Biochemist: We have a 94-residue minibinder against protein AC150 of Autographa californica nuclear polyhedrosis virus.

The target is: MLKPNMLIIIFIIVCLFSIIIFTVLKSKRGDDDESDDGFSCYNKPIGVNFPHPTRCDAFYMCVGLNQKLELICPEGFEFDPDVKNCVPISDYGCTANQN

The starting binder is: GPPPPLKLSEKSYEFVKELIKDDPEKLKKLELAKKNGILAVFFPDKDGKLMITYSGEFYEEFEKDPDKIKGMVLVFAFKDDDGNLQFLEVPLDQ

Backbone model:
């Protein structure tokens, strides 16, 4: 038979672990499969730069399973998907910032 | 003058910060890299060999055996406040 104080302590410990586990799982899973712009590193090569779907001045690098790094080009630059890097803005360049 | 450095997005800064949260020296470097901007990002293995190759085949092999990426490191190049080149190494297999 457990004492009432032991039941309370056990309940608190279980609640704390559940909260910790839930927040860790939510944080890790919420980052990578669907950004607000729909980009995902799923089935994409690691260490490769990809065009940002909605911004010409940014790009994604995939750095792990379903994990991405968002980088912003310097002012006056845009991401070129053939070069896979930031290049100076041109007239024939990126249109991702046009809906 | 040289082009301005890259910036980490706030979301990506928080992602990197979490990976190195227990290393005060790396956290100091991350704050300098955020403040001064990022000159380059690259991907050497633990022996310093640059991981140039990657593919859908690599991703499939990682899913089968996650230990194959052990020792992979994300590296940021940046300048400190004195203008000296510095590197921040972020292990990805934590």
């Amino acid at each position: 038979m457990l004492k009432p104080n032991m039941l309370i302590i056990i309940f608190i410990i279980v609640c704390l672990f559940s909260i910790i586990i839930f927040t860790v799982l939510k944080s890790k899973r919420g980052d990578d499969d669907e950004s607000d712009d729909g980009f995902s590193c799923y089935n994409k090569p690691i260490g490769v730069n990809f065009p940002h779907p909605t911004r010409c001045d940014a790009f994604y690098m995939c750095v792990g399973l379903n994990q991405k790094l968002e980088l912003i080009c310097p002012e006056g630059f845009e991401f070129d998907p053939d070069v896979k890097n930031c290049v100076p803005i041109s007239d024939y360049g990126c249109t991702a910032n046009q809906n | 003058g040289p082009p301005p450095p890259l910036k980490l997005s706030e979301k990506s800064y928080e992602f990197v910060k979490e990976l190195i949260k227990d290393d005060p020296e790396k956290l100091k470097k991350l704050e300098l890299a955020k403040k001064n901007g990022i000159l380059a990002v690259f991907f050497p293995d633990k022996d310093g060999k640059l991981m140039i190759t990657y593919s859908g085949e690599f991703y499939e092999e990682f899913e089968k055996d996650p230990d194959k990426i052990k020792g992979m490191v994300l590296v940021f190049a940046f300048k400190d406040d004195d203008g000296n080149l510095q590197f921040l190494e972020v292990p990805l297999d934590q």

How does it sit?

Structural biologist: Every structure and effect here is a computed prediction, unconfirmed by experiment. The binder's K7 and S9 form backbone hydrogen bonds with target I72 and E70. Binder L6, L8, V41, F43, L74 and F76 cover a hydrophobic surface including target F59, M61, V63, L69 and L71. Binder Y54 rests against target P45 and I46, while binder Y59, F62 and E63 gather at target L65.

Biochemist: What does the first round, S9H + Y59I, do?

Structural biologist: Predicted binding is about unchanged, so neither substitution stays. Binder H9 keeps the backbone bond to target E70 and reaches I72, but loses serine's side-chain hydrogen bond. In its loop, binder I59 gives up target Y42, N43 and L65, and the pose moves.

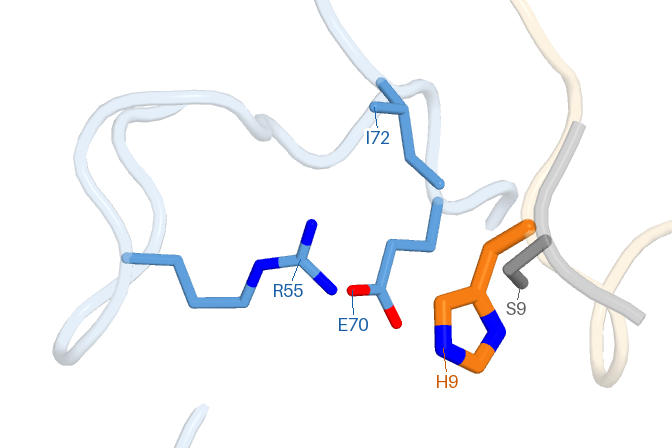
S9H near target R55, E70 and I72, with the old binder overlaid on the new pose, the old side chain gray, the new orange and target residues blue. The close-ups each come from a single predicted structure, whose polar contacts are dashed; the text goes by what most predictions agree on, which may be fewer bonds.

Biochemist: And K7L + Y54M, both in strands?

Structural biologist: Predicted affinity holds level, and the pair is dropped. Binder L7 keeps the backbone bond to target I72 and leans against it. In the shifted pose, binder M54 leaves target P45 and I46, only grazing N85.

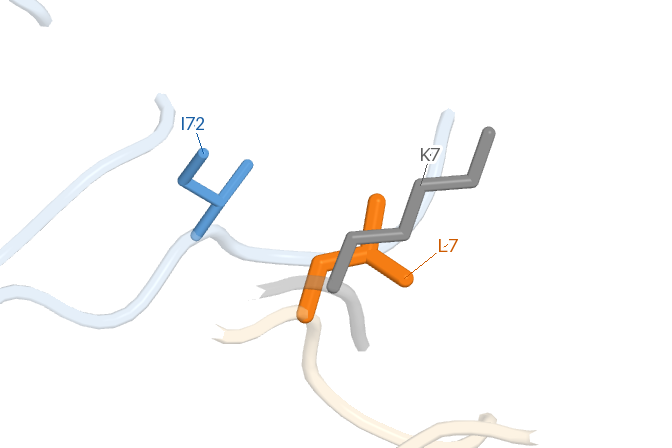
K7L beside target I72, with the old binder overlaid on the new pose.

Biochemist: What about reversing a charge in the third helix with E63K?

Structural biologist: It is equivalent by the score, so E63 stays. The pose adjusts and lysine loses glutamate's contact with target L65, suggesting that contact is dispensable.

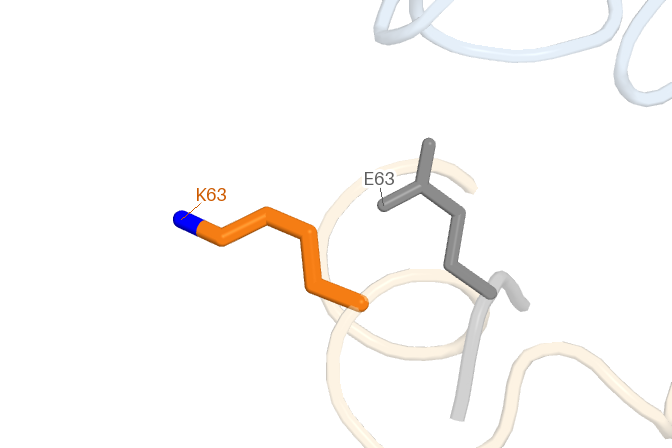
E63K, with the old binder overlaid on the new pose.

Biochemist: How does K7W + S9R fare?

Structural biologist: It brings a large predicted loss and is discarded. The old residues pair with the backbone of target I72 and E70, but this variant cannot be placed reliably. Bulky side chains may disturb that pairing, though neither can be blamed alone.

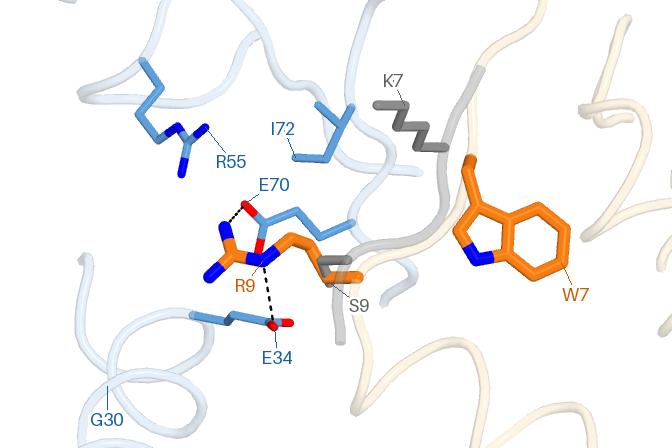
K7W + S9R with target G30, E34, R55, E70 and I72.

Biochemist: And Y54F, which removes a hydroxyl?

Structural biologist: Predicted binding is weaker, so tyrosine stays. The ring goes from resting on target P45 and I46 to skimming P45 and V48. Tyrosine shows no hydrogen bond to the target, and the methionine variant tolerates losing the same packing, so the contacts leave this unexplained.

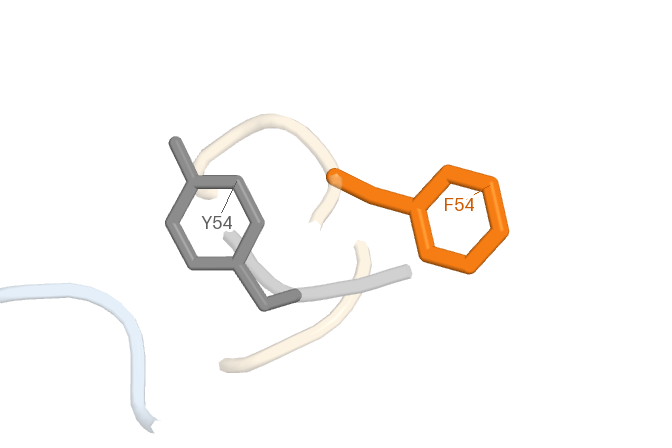
Y54F, with the old binder overlaid on the new pose.

Biochemist: What happens with S9N + Y54I?

Structural biologist: Predicted affinity decreases sharply, and the pair is dropped. With no dependable pose, the fate of the contacts with target E70, P45 and I46 is unknown, as is each substitution's share of the loss.

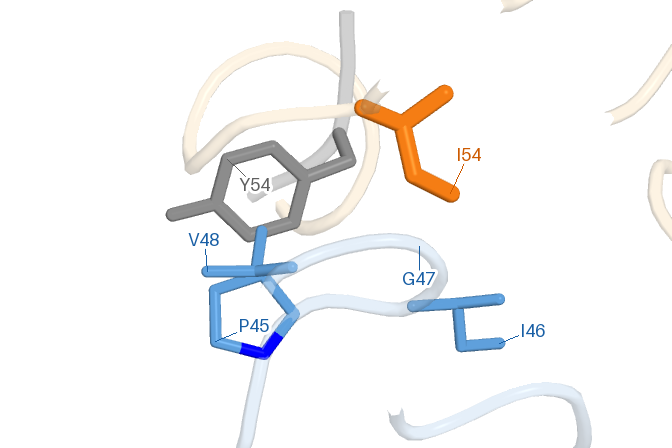
Y54I with target P45, I46, G47 and V48.

Biochemist: And P5V, in the loop before the first strand?

Structural biologist: It is predicted to strengthen binding and becomes the working design. Proline brushes target P74, and valine only lightly meets I72, C73 and P74. However, the binder resettles: its T53 hydrogen-bonds to target N49 and lies against target F59, while its Y59 leaves target Y42 and N43. Removing proline's backbone constraint may allow this arrangement.

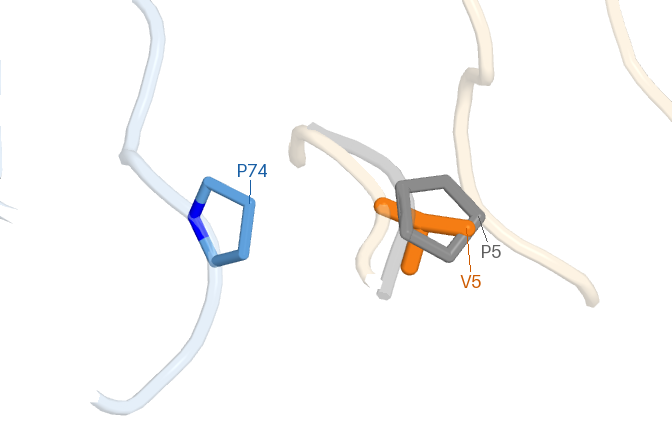
P5V beside target P74.

Biochemist: On that background, what does K7R + I52P do?

Structural biologist: Predicted affinity increases, and both join the working design. Binder R7 keeps lysine's backbone bond to target I72, while binder P52, in the third strand, loses a faint contact with target N85. These contacts don't explain the gain or single out either substitution.

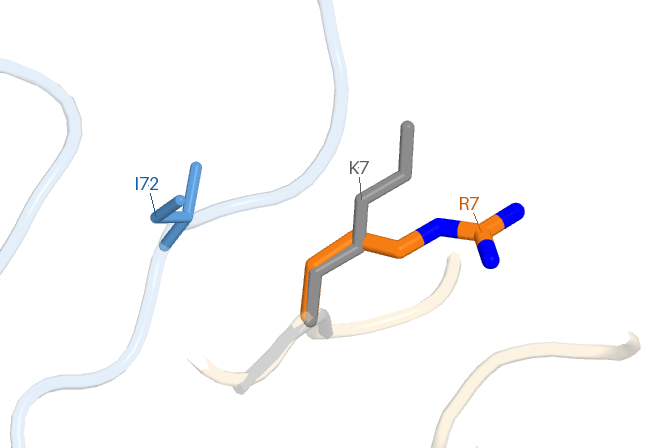
K7R beside target I72.

Biochemist: How about F43H, in the second strand?

Structural biologist: Predicted binding is much the same, and F43 stays. The smaller, more polar ring keeps target G47 but loses I46 and V63. New contacts elsewhere, including binder K11 with target D32, may compensate.

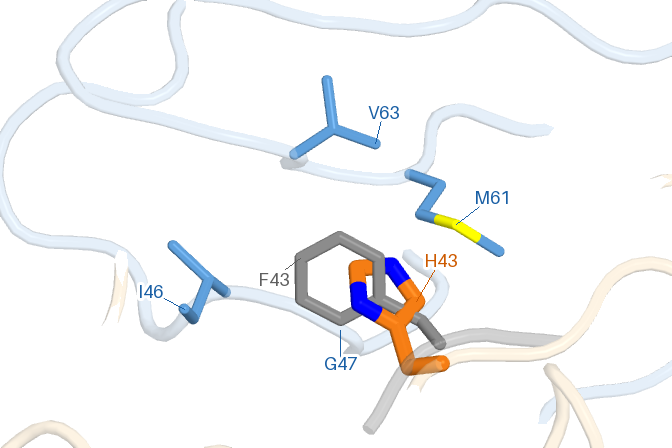
F43H with target I46, G47, M61 and V63.

Biochemist: And S9K + K11D?

Structural biologist: There is no clear predicted change, so neither is kept. In the first helix, D11 removes a positive charge near target K68. Binder K9 places one near target R55 and loses the side-chain hydrogen bond to E70, while preserving the backbone bond. The effects might cancel, though the pose also moves.

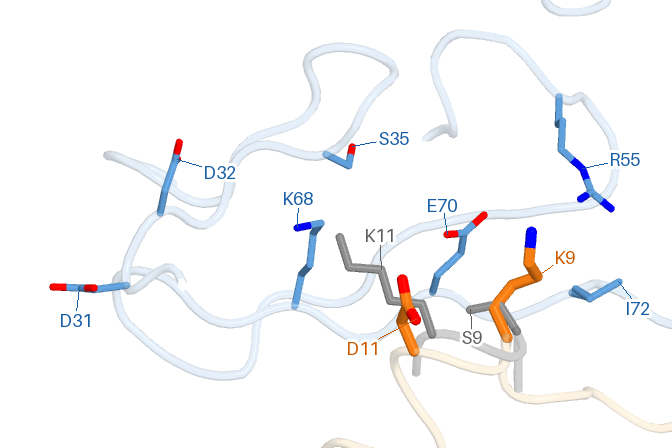
S9K + K11D with target D31, D32, S35, R55, K68, E70 and I72.

Biochemist: What does F15T do, further along that helix?

Structural biologist: It gives a slight predicted loss and is set aside. Phenylalanine reaches target V63 and Q67, whereas the shorter threonine meets L69. The binder shifts and its L6 leaves target F59, so the ring may help seat the hydrophobic face.

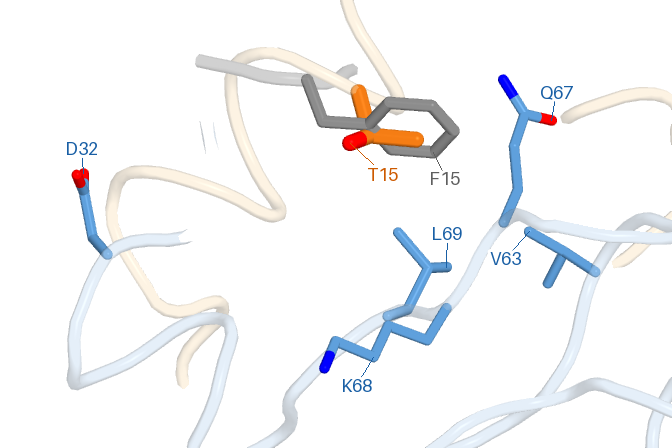
F15T with target D32, V63, Q67, K68 and L69.

Biochemist: And the round with M51S + D65Y?

Structural biologist: That variant is superior by the score and becomes the working design. In the third strand, binder S51 just grazes target G47, where methionine by now has no stable contact. Binder loop position 65 has no lasting target contact before or after, so the cause is unclear.

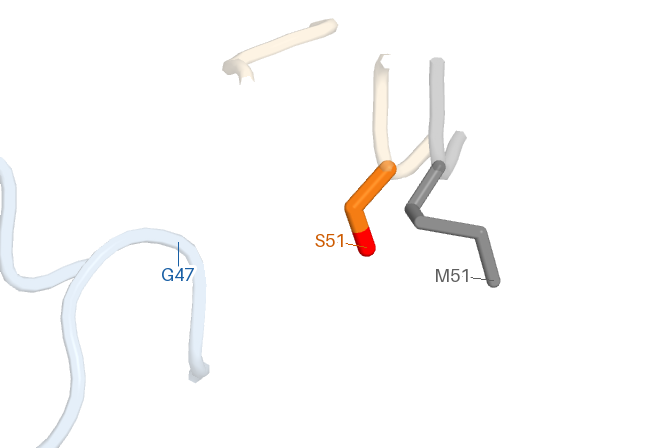
M51S beside target G47.

Biochemist: What about S12K, in the first helix?

Structural biologist: Predicted affinity is essentially unchanged, and S12 stays. Lysine hydrogen-bonds to the backbone of target K68 instead of E70 and forms a salt bridge with target D33. The cost of stripping water from those charges may offset their attraction.

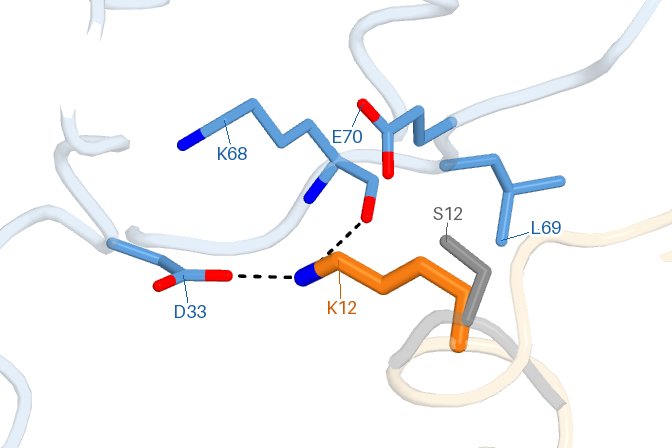
S12K with target D33, K68, L69 and E70.

Biochemist: How does Y54Q + M72I compare?

Structural biologist: It ties by the score and is not kept. Binder Y54 now bonds to target N85 through its backbone, which glutamine also does, perhaps explaining the tolerance. Binder loop position 72 trades packing against target I46 for a light touch on V63.

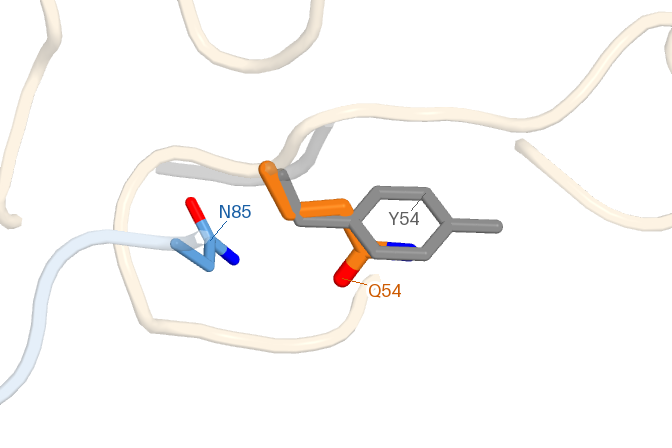
Y54Q beside target N85.

Biochemist: And V5P + P66K?

Structural biologist: The pair is predicted to weaken binding and is dropped. The restored proline brushes only target P74, and binder T53 loses its hydrogen bond to target N49 and its contact with F59. That mirrors P5V and points toward proline, although P66K, in a loop without stable target contact, may contribute.

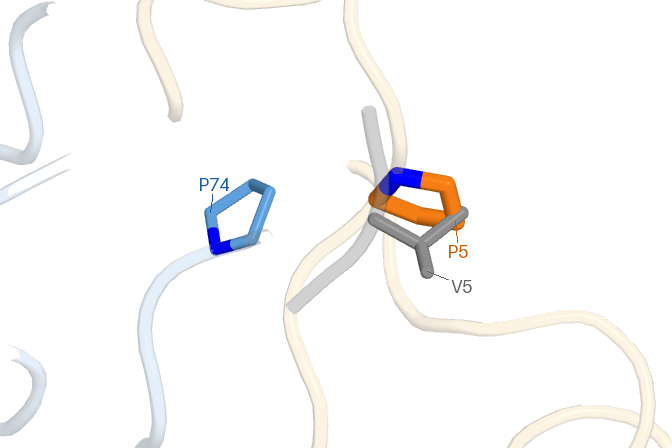
V5P beside target P74.

Biochemist: What about V5P + R7E?

Structural biologist: Predicted binding is far weaker, so the working design stands. Binder P5 again skims target P74, and binder E7 retains the backbone bond to target I72. Elsewhere, binder L8, V41 and F43 lose target L69, L71 and V63, respectively. The charge reversal may compound proline's effect, but it is not isolated.

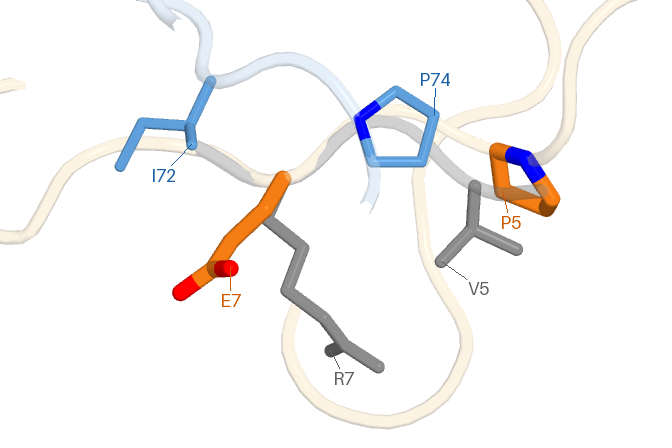
V5P + R7E with target I72 and P74.

Biochemist: Which design comes out best overall?

Structural biologist: The one carrying P5V + K7R + M51S + I52P + D65Y. Its predicted binding is far stronger than the starting design's, and its interface is confidently modelled.

Its sequence is: GPPPVLRLSEKSYEFVKELIKDDPEKLKKLELAKKNGILAVFFPDKDGKLSPTYSGEFYEEFEKYPDKIKGMVLVFAFKDDDGNLQFLEVPLDQ

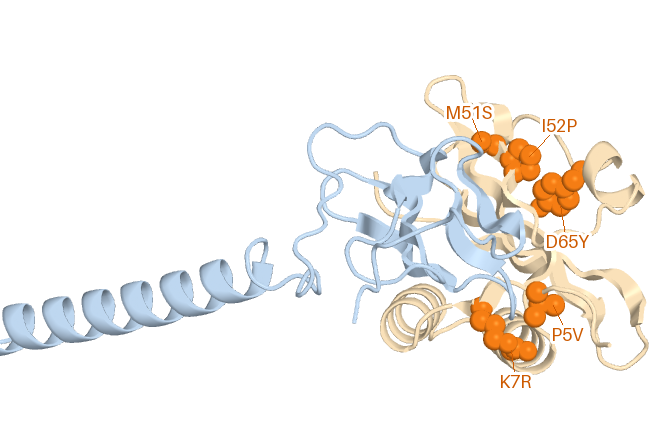
The final complex, with the target pale blue, the binder pale orange and side chains that differ from the start as orange spheres.

Biochemist: So what does this target want from a binder?

Structural biologist: The predictions favor backbone pairing beside a hydrophobic patch. Binder R7 and S9 pair with target I72 and E70, and the small hydroxyl side chains of binder S9, S12 and T53 add hydrogen bonds to target E70 and N49. Nonpolar binder L6, L8, V41, F43, L74, F76 and L92 cover target I46, F59, M61, V63, L69 and L71, while binder P4 meets target P74 and F77. Most of those nonpolar positions are never varied, so their importance is inferred from contacts.

On the binder, the predictions also favor valine over proline at 5 and, slightly, phenylalanine over threonine at 15. They support K7R + I52P and M51S + D65Y as pairs. They argue against K7W + S9R, V5P + R7E and, in the starting pose, Y54F and S9N + Y54I. An extra salt bridge from position 12 brings no predicted gain.